Designing a minibinder against a Desulfobacterales pyrophosphokinase

The target is 2-amino-4-hydroxy-6-hydroxymethyldihydropteridine pyrophosphokinase from Desulfobacterales, an enzyme of folate biosynthesis. The sequence used here may be a single domain of the protein.

Target sequence: MNHWAYLSIGSNMGARFENCCNGLKALCADGSVRMAAVSPFYETAPVDFQEQAWFVNAAAKIHTALAPADLFRKMQSVQTAAGRTSGGRRFGPRVLDLDIIFYEDRVMRTPELTIPHERMHKRRFVLQPICDIDPTVLHPVLGQEVKALLNRLNKEEQPIRTCSFDCSF

The binder has 70 residues and meets the target with two helices. Starting design: PPPPLSEDDEYEEALRLQDEFKGASGELAALAAAHAGDPDKARHYEDLMEELEREVRQIVRERRERREQQ

Structure prediction before any mutation:
């Protein structure tokens, strides 16, 4: 395991915390990904209030030997499996969202993947959990630490609340 | 020499770099897709994407070094 990455995890349907926790466990199940840290969990207001349900969000730091594209495909497989157990409806509430936020200091774009995540610097629900793990992580394009990015946001426009949920690995 | 950029001006420069990378990488991705059946061209566009990544990282490094010298 010689690469590190930061992931964002979210769910706004069903047992939201359990969906995230089970998703992270599934990601690690075959040994290709190791969980290095998991942030506190948050309840977060949706970016689009018309959807109504608050999300549960967290961040994870992982170690992996998987290249970015292979990690992405594995995360997609985990998301799809979570959707099947919850009825698998297209365009419905999200059972499980997994996103790659950082993969080391890589700057890359493929048809399926953009690293660093394109909108992460605008999203409190991404930045706060990563800061809880390591506030000094540098954004490789913006050249600023995640703490500085978080401090630029208008936090009143993006409400979050802490959760006292624990996900054991 | 012109005065140093403020932290807000440096952030705006960084946002412009991110937008420029998005545009350039999108053009390379479109060229790669247009030539997907040609392995030599696919490798060529992969090499150009790797060079673009190196250029962005160098620009960011140089901007940080200027800031630290001020």
């Amino acid at each position: 395991m010689n690469h590190w990455a930061y992931l964002s995890i979210g769910s706004n349907m069903g047992a939201r915390f359990e969906n995230c926790c089970n998703g992270l466990k599934a990601l690690c199940a075959d040994g290709s990904v190791r969980m290095a840290a998991v942030s506190p969990f948050y309840e977060t207001a949706p970016v689009d209030f018309q959807e109504q349900a608050w999300f549960v969000n967290a961040a994870a730091k992982i170690h992996t030997a998987l290249a970015p594209a292979d990690l992405f495909r594995k995360m997609q497989s985990v998301q799809t499996a979570a959707g099947r157990t919850s009825g698998g409806r297209r365009f419905g509430p999200r059972v499980l969202d997994l996103d790659i936020i950082f993969y080391e200091d890589r700057v890359m774009r493929t048809p399926e993947l953009t690293i660093p995540h394109e909108r992460m610097h605008k999203r409190r629900f991404v930045l706060q959990p990563i800061c809880d793990i390591d506030p000094t992580v540098l954004h490789p394009v913006l050249g600023q630490e995640v703490k500085a990015l978080l401090n630029r946001l208008n936090k009143e426009e993006q409400p979050i609340r802490t959760c006292s949920f624990d996900c054991s690995f | 020499p012109p005065p140093p950029l403020s932290e807000d001006d440096e952030y705006e420069e960084a946002l412009r770099l991110q937008d420029e990378f998005k545009g350039a990488s999108g053009e390379l991705a479109a060229l790669a897709a247009a030539h997907a059946g040609d392995p030599d061209k696919a490798r060529h566009y992969e090499d150009l994407m790797e060079e673009l990544e190196r250029e962005v990282r160098q620009i960011v490094r140089e901007r940080r070094e200027r800031r630290e010298q001020q």

The site consists mostly of loops and short strands between target residues Asp105 and Arg152, mixing charged side chains with hydrophobic ones such as Val107, Val141 and Leu142. Every structure and binding outcome below comes from prediction, and nothing has been measured. Each candidate is built on and compared with the best design so far, which I call the reference. Mutated residues always belong to the binder.

The first candidate is Gln18Arg, in helix 1, where the glutamine rests on the target's Val141 and Leu142. Applied to the reference, it is predicted to disfavor binding strongly. The model finds no reliable pose, so there are no new contacts to read. A long, charged side chain may be hard to accommodate against this hydrophobic pair.

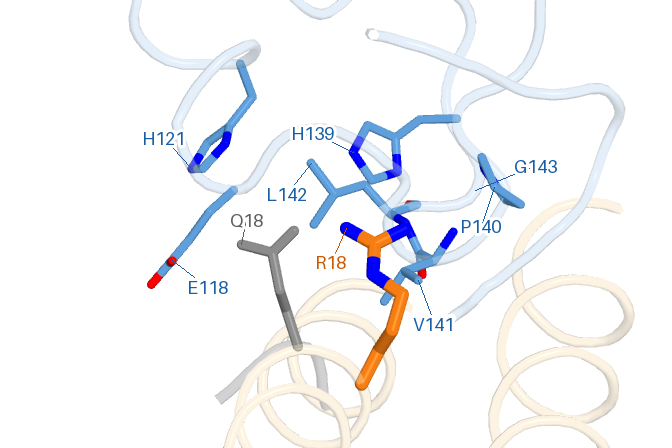
Gln18Arg laid onto the earlier pose near target His121, Val141 and Leu142, with the old side chain gray, the new one orange and target residues blue. Only one of the repeated predictions is pictured each time, with dashes for its possible hydrogen bonds; the discussion ignores those that don't recur across predictions.

Tyr11Asp replaces a helix 1 ring that lies against the target's Gln144 and Arg152. Predicted binding suffers badly, and the binder cannot be placed with confidence. Aspartate might look like a natural partner for arginine, but it is short and probably cannot replace the broad packing surface of a ring.

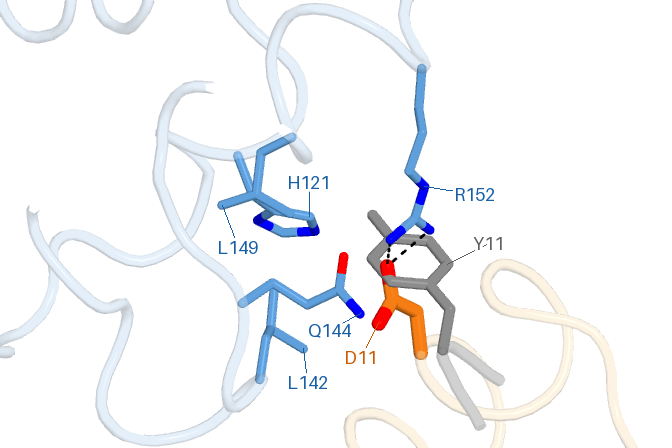
Tyr11Asp with target Gln144, Leu149 and Arg152.

Next come Leu17Phe and Arg67Lys together. Leu17, in helix 1, only grazes the target's Val141, while Arg67, in helix 2, hydrogen-bonds to the backbone of target Gly143. The pair is expected to make the binder far less potent than the reference. No dependable complex emerges. Crowding by the ring or loss of the hydrogen bond could be responsible, and this candidate cannot separate them.

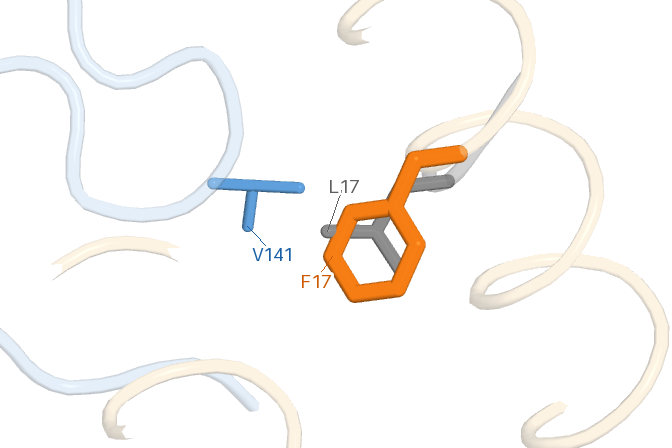
Leu17Phe beside target Val141.

Ala14His and Leu17His put histidines on neighboring turns of helix 1, where Ala14 sits against target Leu142 and Leu17 brushes Val141. Judged against the reference, this variant's modelled hold is much looser. Its placement is uncertain. Polar rings may suit this hydrophobic spot poorly, though neither can be blamed individually.

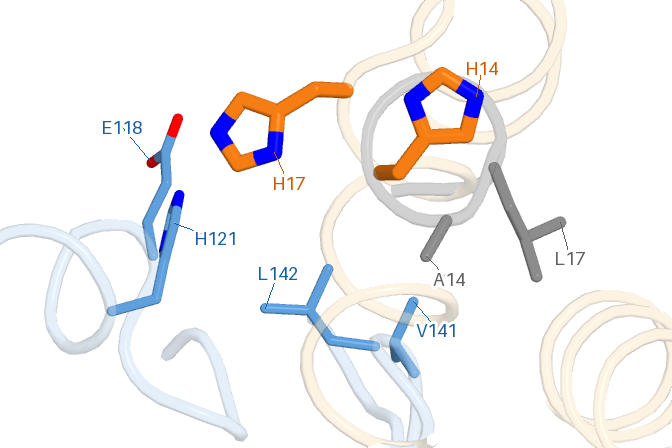
Ala14His and Leu17His laid onto the earlier pose, near target His121, Val141 and Leu142.

Ser25Glu changes a small helix 1 residue that touches the target's Arg109. This mutation weighs heavily against binding in the prediction, leaving no trustworthy pose. Despite the nearby arginine, the target's Val107 and Met108 are also close, and I suspect a carboxylate is costly to bury beside them.

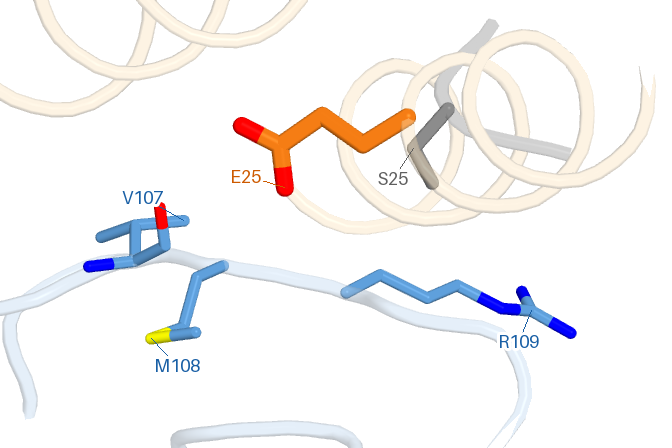
Ser25Glu laid onto the earlier pose, near target Val107, Met108 and Arg109.

Another candidate combines Ala14Met with Glu53Met. Ala14 contacts target Leu142. Glu53, in helix 2, lies against target Arg106 and Val107, forming a salt bridge with the former and a hydrogen bond to the backbone of the latter. Computed binding suffers greatly. Met14 reaches Val141 as well as Leu142, and binder Leu15 picks up target His121, but Met53 keeps only the packing on Val107. Binder Gln18, Phe21 and Ser25 also lose contact with Leu142, Met108 and Arg109, respectively. The missing polar bonds are a plausible cause, although Met14 could also be displacing its helix.

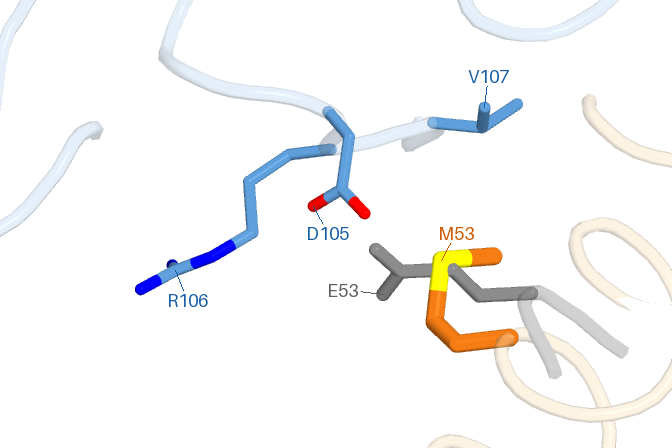
Glu53Met with target Asp105, Arg106 and Val107.

Leu15Val and Met49Ile alter residues with only glancing contacts, helix 1's Leu15 with target His121 and Leu142, and helix 2's Met49 with target Arg109. Together they are predicted to leave the binder much less potent, with no convincing pose. Such light contacts do not explain this. Both replacements branch at the beta carbon, which helices tend to dislike, so the cost may lie within the binder.

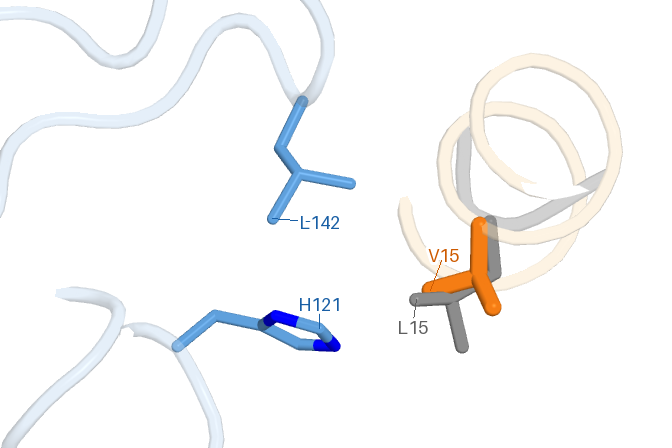
Leu15Val beside target His121 and Leu142.

Tyr11Phe with Leu17Ile removes the hydroxyl from the ring on target Gln144 and Arg152 and reshapes the leucine skimming Val141. The variant's predicted grip is far looser than the reference's, and the model cannot settle on a complex. Every candidate altering Leu17 has now fared badly, which suggests it matters, but each has carried a second mutation.

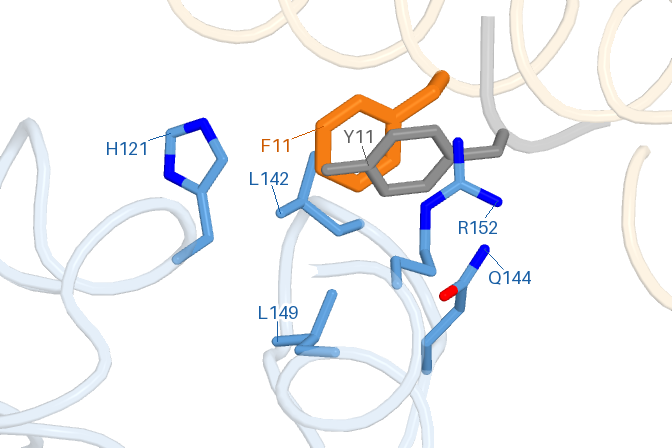
Tyr11Phe among target Gln144, Leu149 and Arg152.

Glu68Arg reverses a charge near the end of helix 2, at a position without a consistent target contact. Applied to the reference, it is roughly binding-neutral in the model. The arginine finds no lasting partner either, which probably accounts for the indifference.

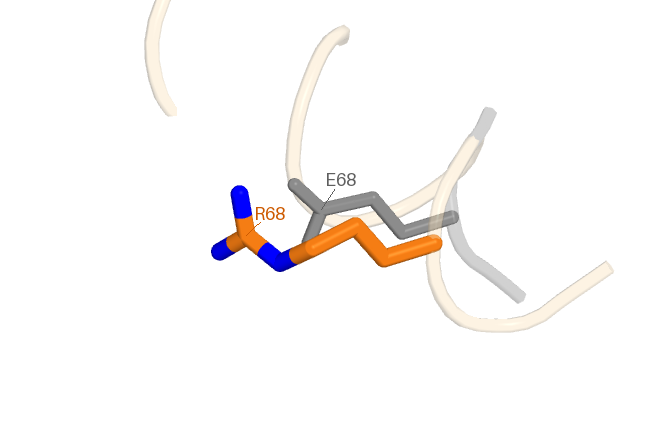
Glu68Arg, with no target residue close enough to draw.

Ser25Leu returns to the serine beside target Arg109. Predicted binding is essentially unaffected. Leu25 settles on the target's Val107 and Met108, while binder Phe21 loses Met108. Binder Arg57 also moves against target Asp105 and close to the like charge of Arg106. This looks like an even trade, and the contrast with glutamate suggests that the position accepts bulk more readily than negative charge. The starting design remains the reference.

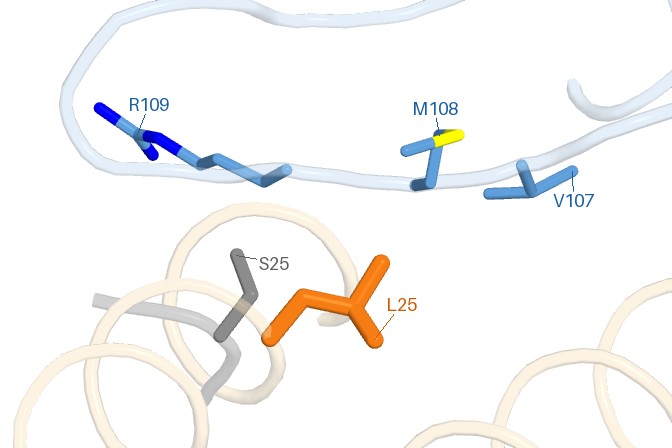
Ser25Leu with target Val107, Met108 and Arg109.

Lys22Phe replaces a helix 1 lysine that lies against target Glu118, forms a salt bridge with it, and hydrogen-bonds through its backbone to target Arg109. The mutation is expected to render the binder more potent than the reference. Phe22 packs among the target's Arg109, Thr114, Ile115 and Glu118. Binder Leu15 now engages His121 and Leu142, and Ser25 bonds to the Arg109 backbone, though Gln18 loses Leu142. Exposed salt bridges often contribute little because water competes for both partners, so a ring filling this niche plausibly offers more. This candidate becomes the reference, and Phe22 is carried forward.

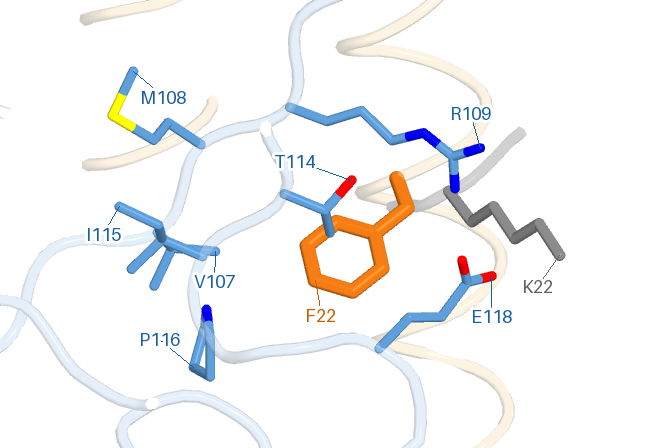
Lys22Phe with target Arg109, Thr114, Ile115, Pro116 and Glu118.

Ala29Ser adds a hydroxyl to a helix 1 residue at the fringe of target Arg109, Thr110 and Pro111. Judged against the new reference, the computed hold is about as firm as before. Serine makes the same faint contacts, apparently too peripheral for the hydroxyl to matter, and the mutation is not kept.

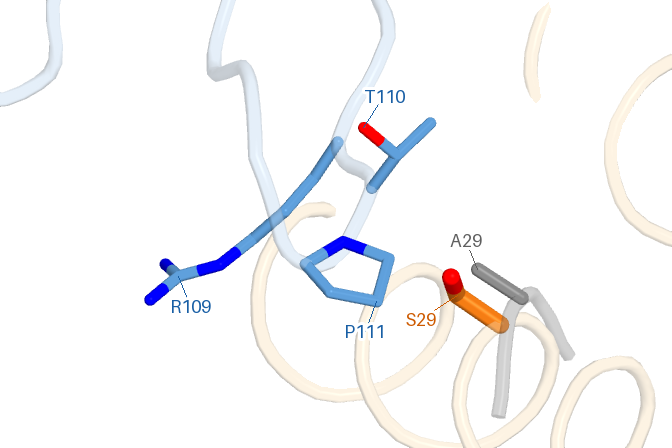
Ala29Ser near target Arg109, Thr110 and Pro111.

Asp47Ala removes a helix 2 charge that has no regular partner on the target. The prediction treats it as about neutral for binding. Alanine also stays clear of the target, and although binder Arg64 regains a hydrogen bond to the Gly143 backbone that it had at the start, the reference stays as it is.

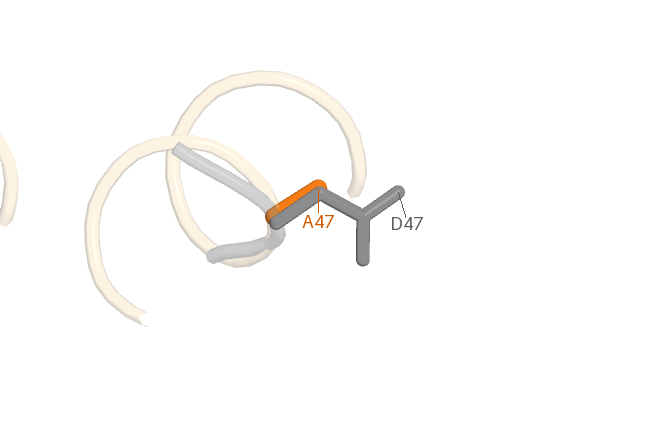
Asp47Ala, with no target residue within drawing range.

Glu53Tyr changes only the glutamate that bridges to target Arg106 and bonds to the Val107 backbone. Modelled binding suffers severely. Tyrosine still rests against both residues but makes neither polar bond, and binder Phe21 comes away from Val107 and Met108. Since the mutation stands alone, it is good evidence that packing cannot substitute for the carboxylate here, in line with the earlier methionine candidate.

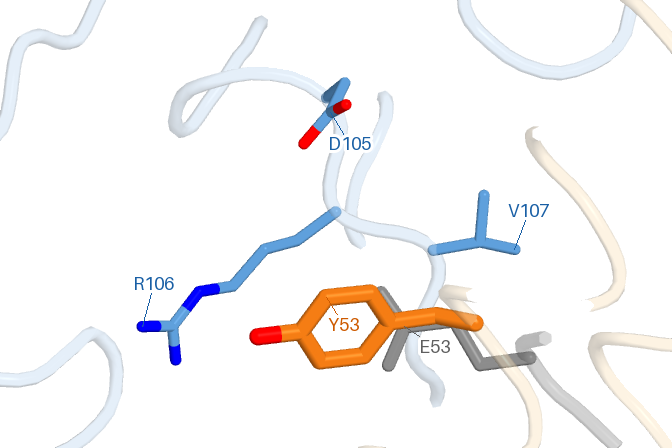
Glu53Tyr with target Asp105, Arg106 and Val107.

Asp9Glu is paired with Tyr11Phe in helix 1. Asp9 has no persistent target contact, while Tyr11 in this reference lies on target Gln144, Leu149 and Arg152. The pair is predicted to leave the binder about equally potent. Glu9 stays out of the interface and Phe11 keeps the same partners, so the hydroxyl seems dispensable. That casts more suspicion on Leu17Ile in the earlier pairing, although the reference has changed since then. Neither mutation is adopted from this candidate.

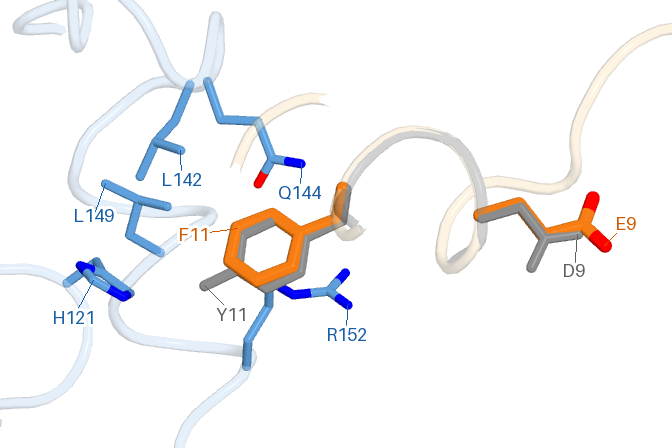
Tyr11Phe, made together with Asp9Glu, near target Gln144, Leu149 and Arg152.

Glu53Trp and Val60Gln both change helix 2, replacing the glutamate anchored to target Arg106 and Val107 and a valine resting on target Pro140 and Val141. The variant's predicted hold is much looser than the reference's. Trp53 retains only Val107. Gln60 hydrogen-bonds to the Val141 backbone and touches Val141 and Gly143, but no longer Pro140. In helix 1, Gln18 recovers Leu142, while Leu15, Leu17 and Phe21 lose Leu142, Val141 and Met108, respectively. Losing the carboxylate again could be explanation enough, so the effect of Gln60 remains unknown.

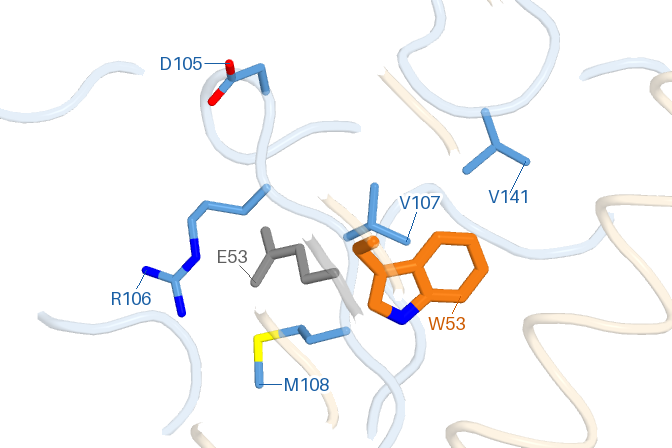
Glu53Trp with target Arg106, Val107, Met108 and Val141.

Tyr11Phe is then combined with Ser25Leu. The tyrosine lies on target Gln144, Leu149 and Arg152, and the serine hydrogen-bonds to the backbone of target Arg109. Applied to the reference, the pair is predicted to favor binding. Phe11 preserves the ring's contacts, and Leu25 exchanges the hydrogen bond for packing on Val107 and Met108. Binder Phe21 shifts from those residues to Val141, which Leu17 leaves. Meanwhile Gln18 regains Leu142, and the Phe22 backbone bonds to Arg109. Both mutations have appeared in neutral candidates, so neither earns sole credit. Helix 1 may simply seat better with both of them alongside Phe22. Both are kept.

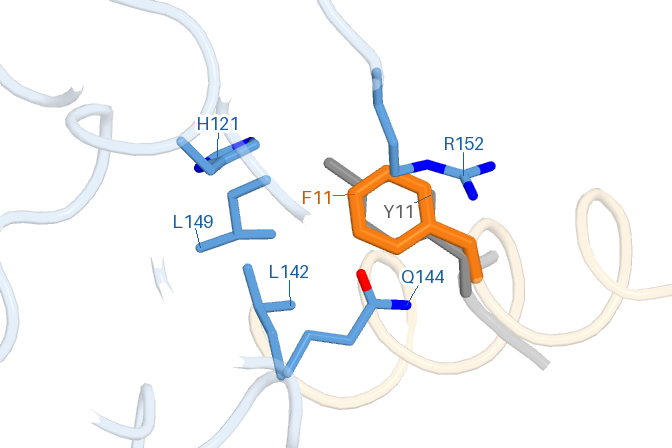
Tyr11Phe with target His121, Leu142, Gln144, Leu149 and Arg152.

That candidate is the best overall, carrying Tyr11Phe, Lys22Phe and Ser25Leu. It is predicted to bind far better than the starting design, with a confidently modelled interface.

Final sequence: PPPPLSEDDEFEEALRLQDEFFGALGELAALAAAHAGDPDKARHYEDLMEELEREVRQIVRERRERREQQ

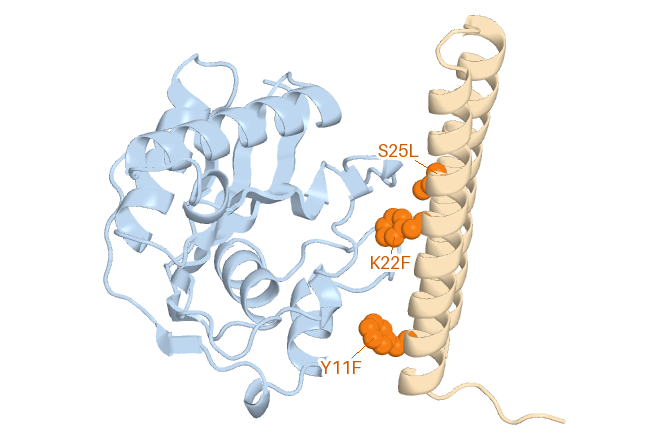
The whole final complex, with the target pale blue, the binder pale orange and the side chains that differ from the start as orange spheres.

For this target, the predictions favor a largely hydrophobic face on helix 1. That means an aromatic ring at binder position 11 against target Gln144, Leu149 and Arg152, phenylalanine at 22 in the niche from Arg109 to Glu118, and, in their company, leucine at 25 on Val107 and Met108. Between them, binder Ala14, Leu15, Gln18 and Phe21 cover the patch around Val141 and Leu142. On helix 2, the predictions favor glutamate at 53, paired with target Arg106 and the Val107 backbone. The best model also retains salt bridges from binder Asp8 to Arg152 and Arg57 to Asp105, and packing by binder Val56 and Val60, though none is tested alone.

The predictions argue against aspartate at 11, arginine at 18, glutamate at 25 and large hydrophobic or aromatic replacements at 53. They also counsel caution at 14, 15 and especially 17, although that evidence comes only from paired mutations. The changes tried at peripheral positions 9, 29, 47 and 68 make little predicted difference.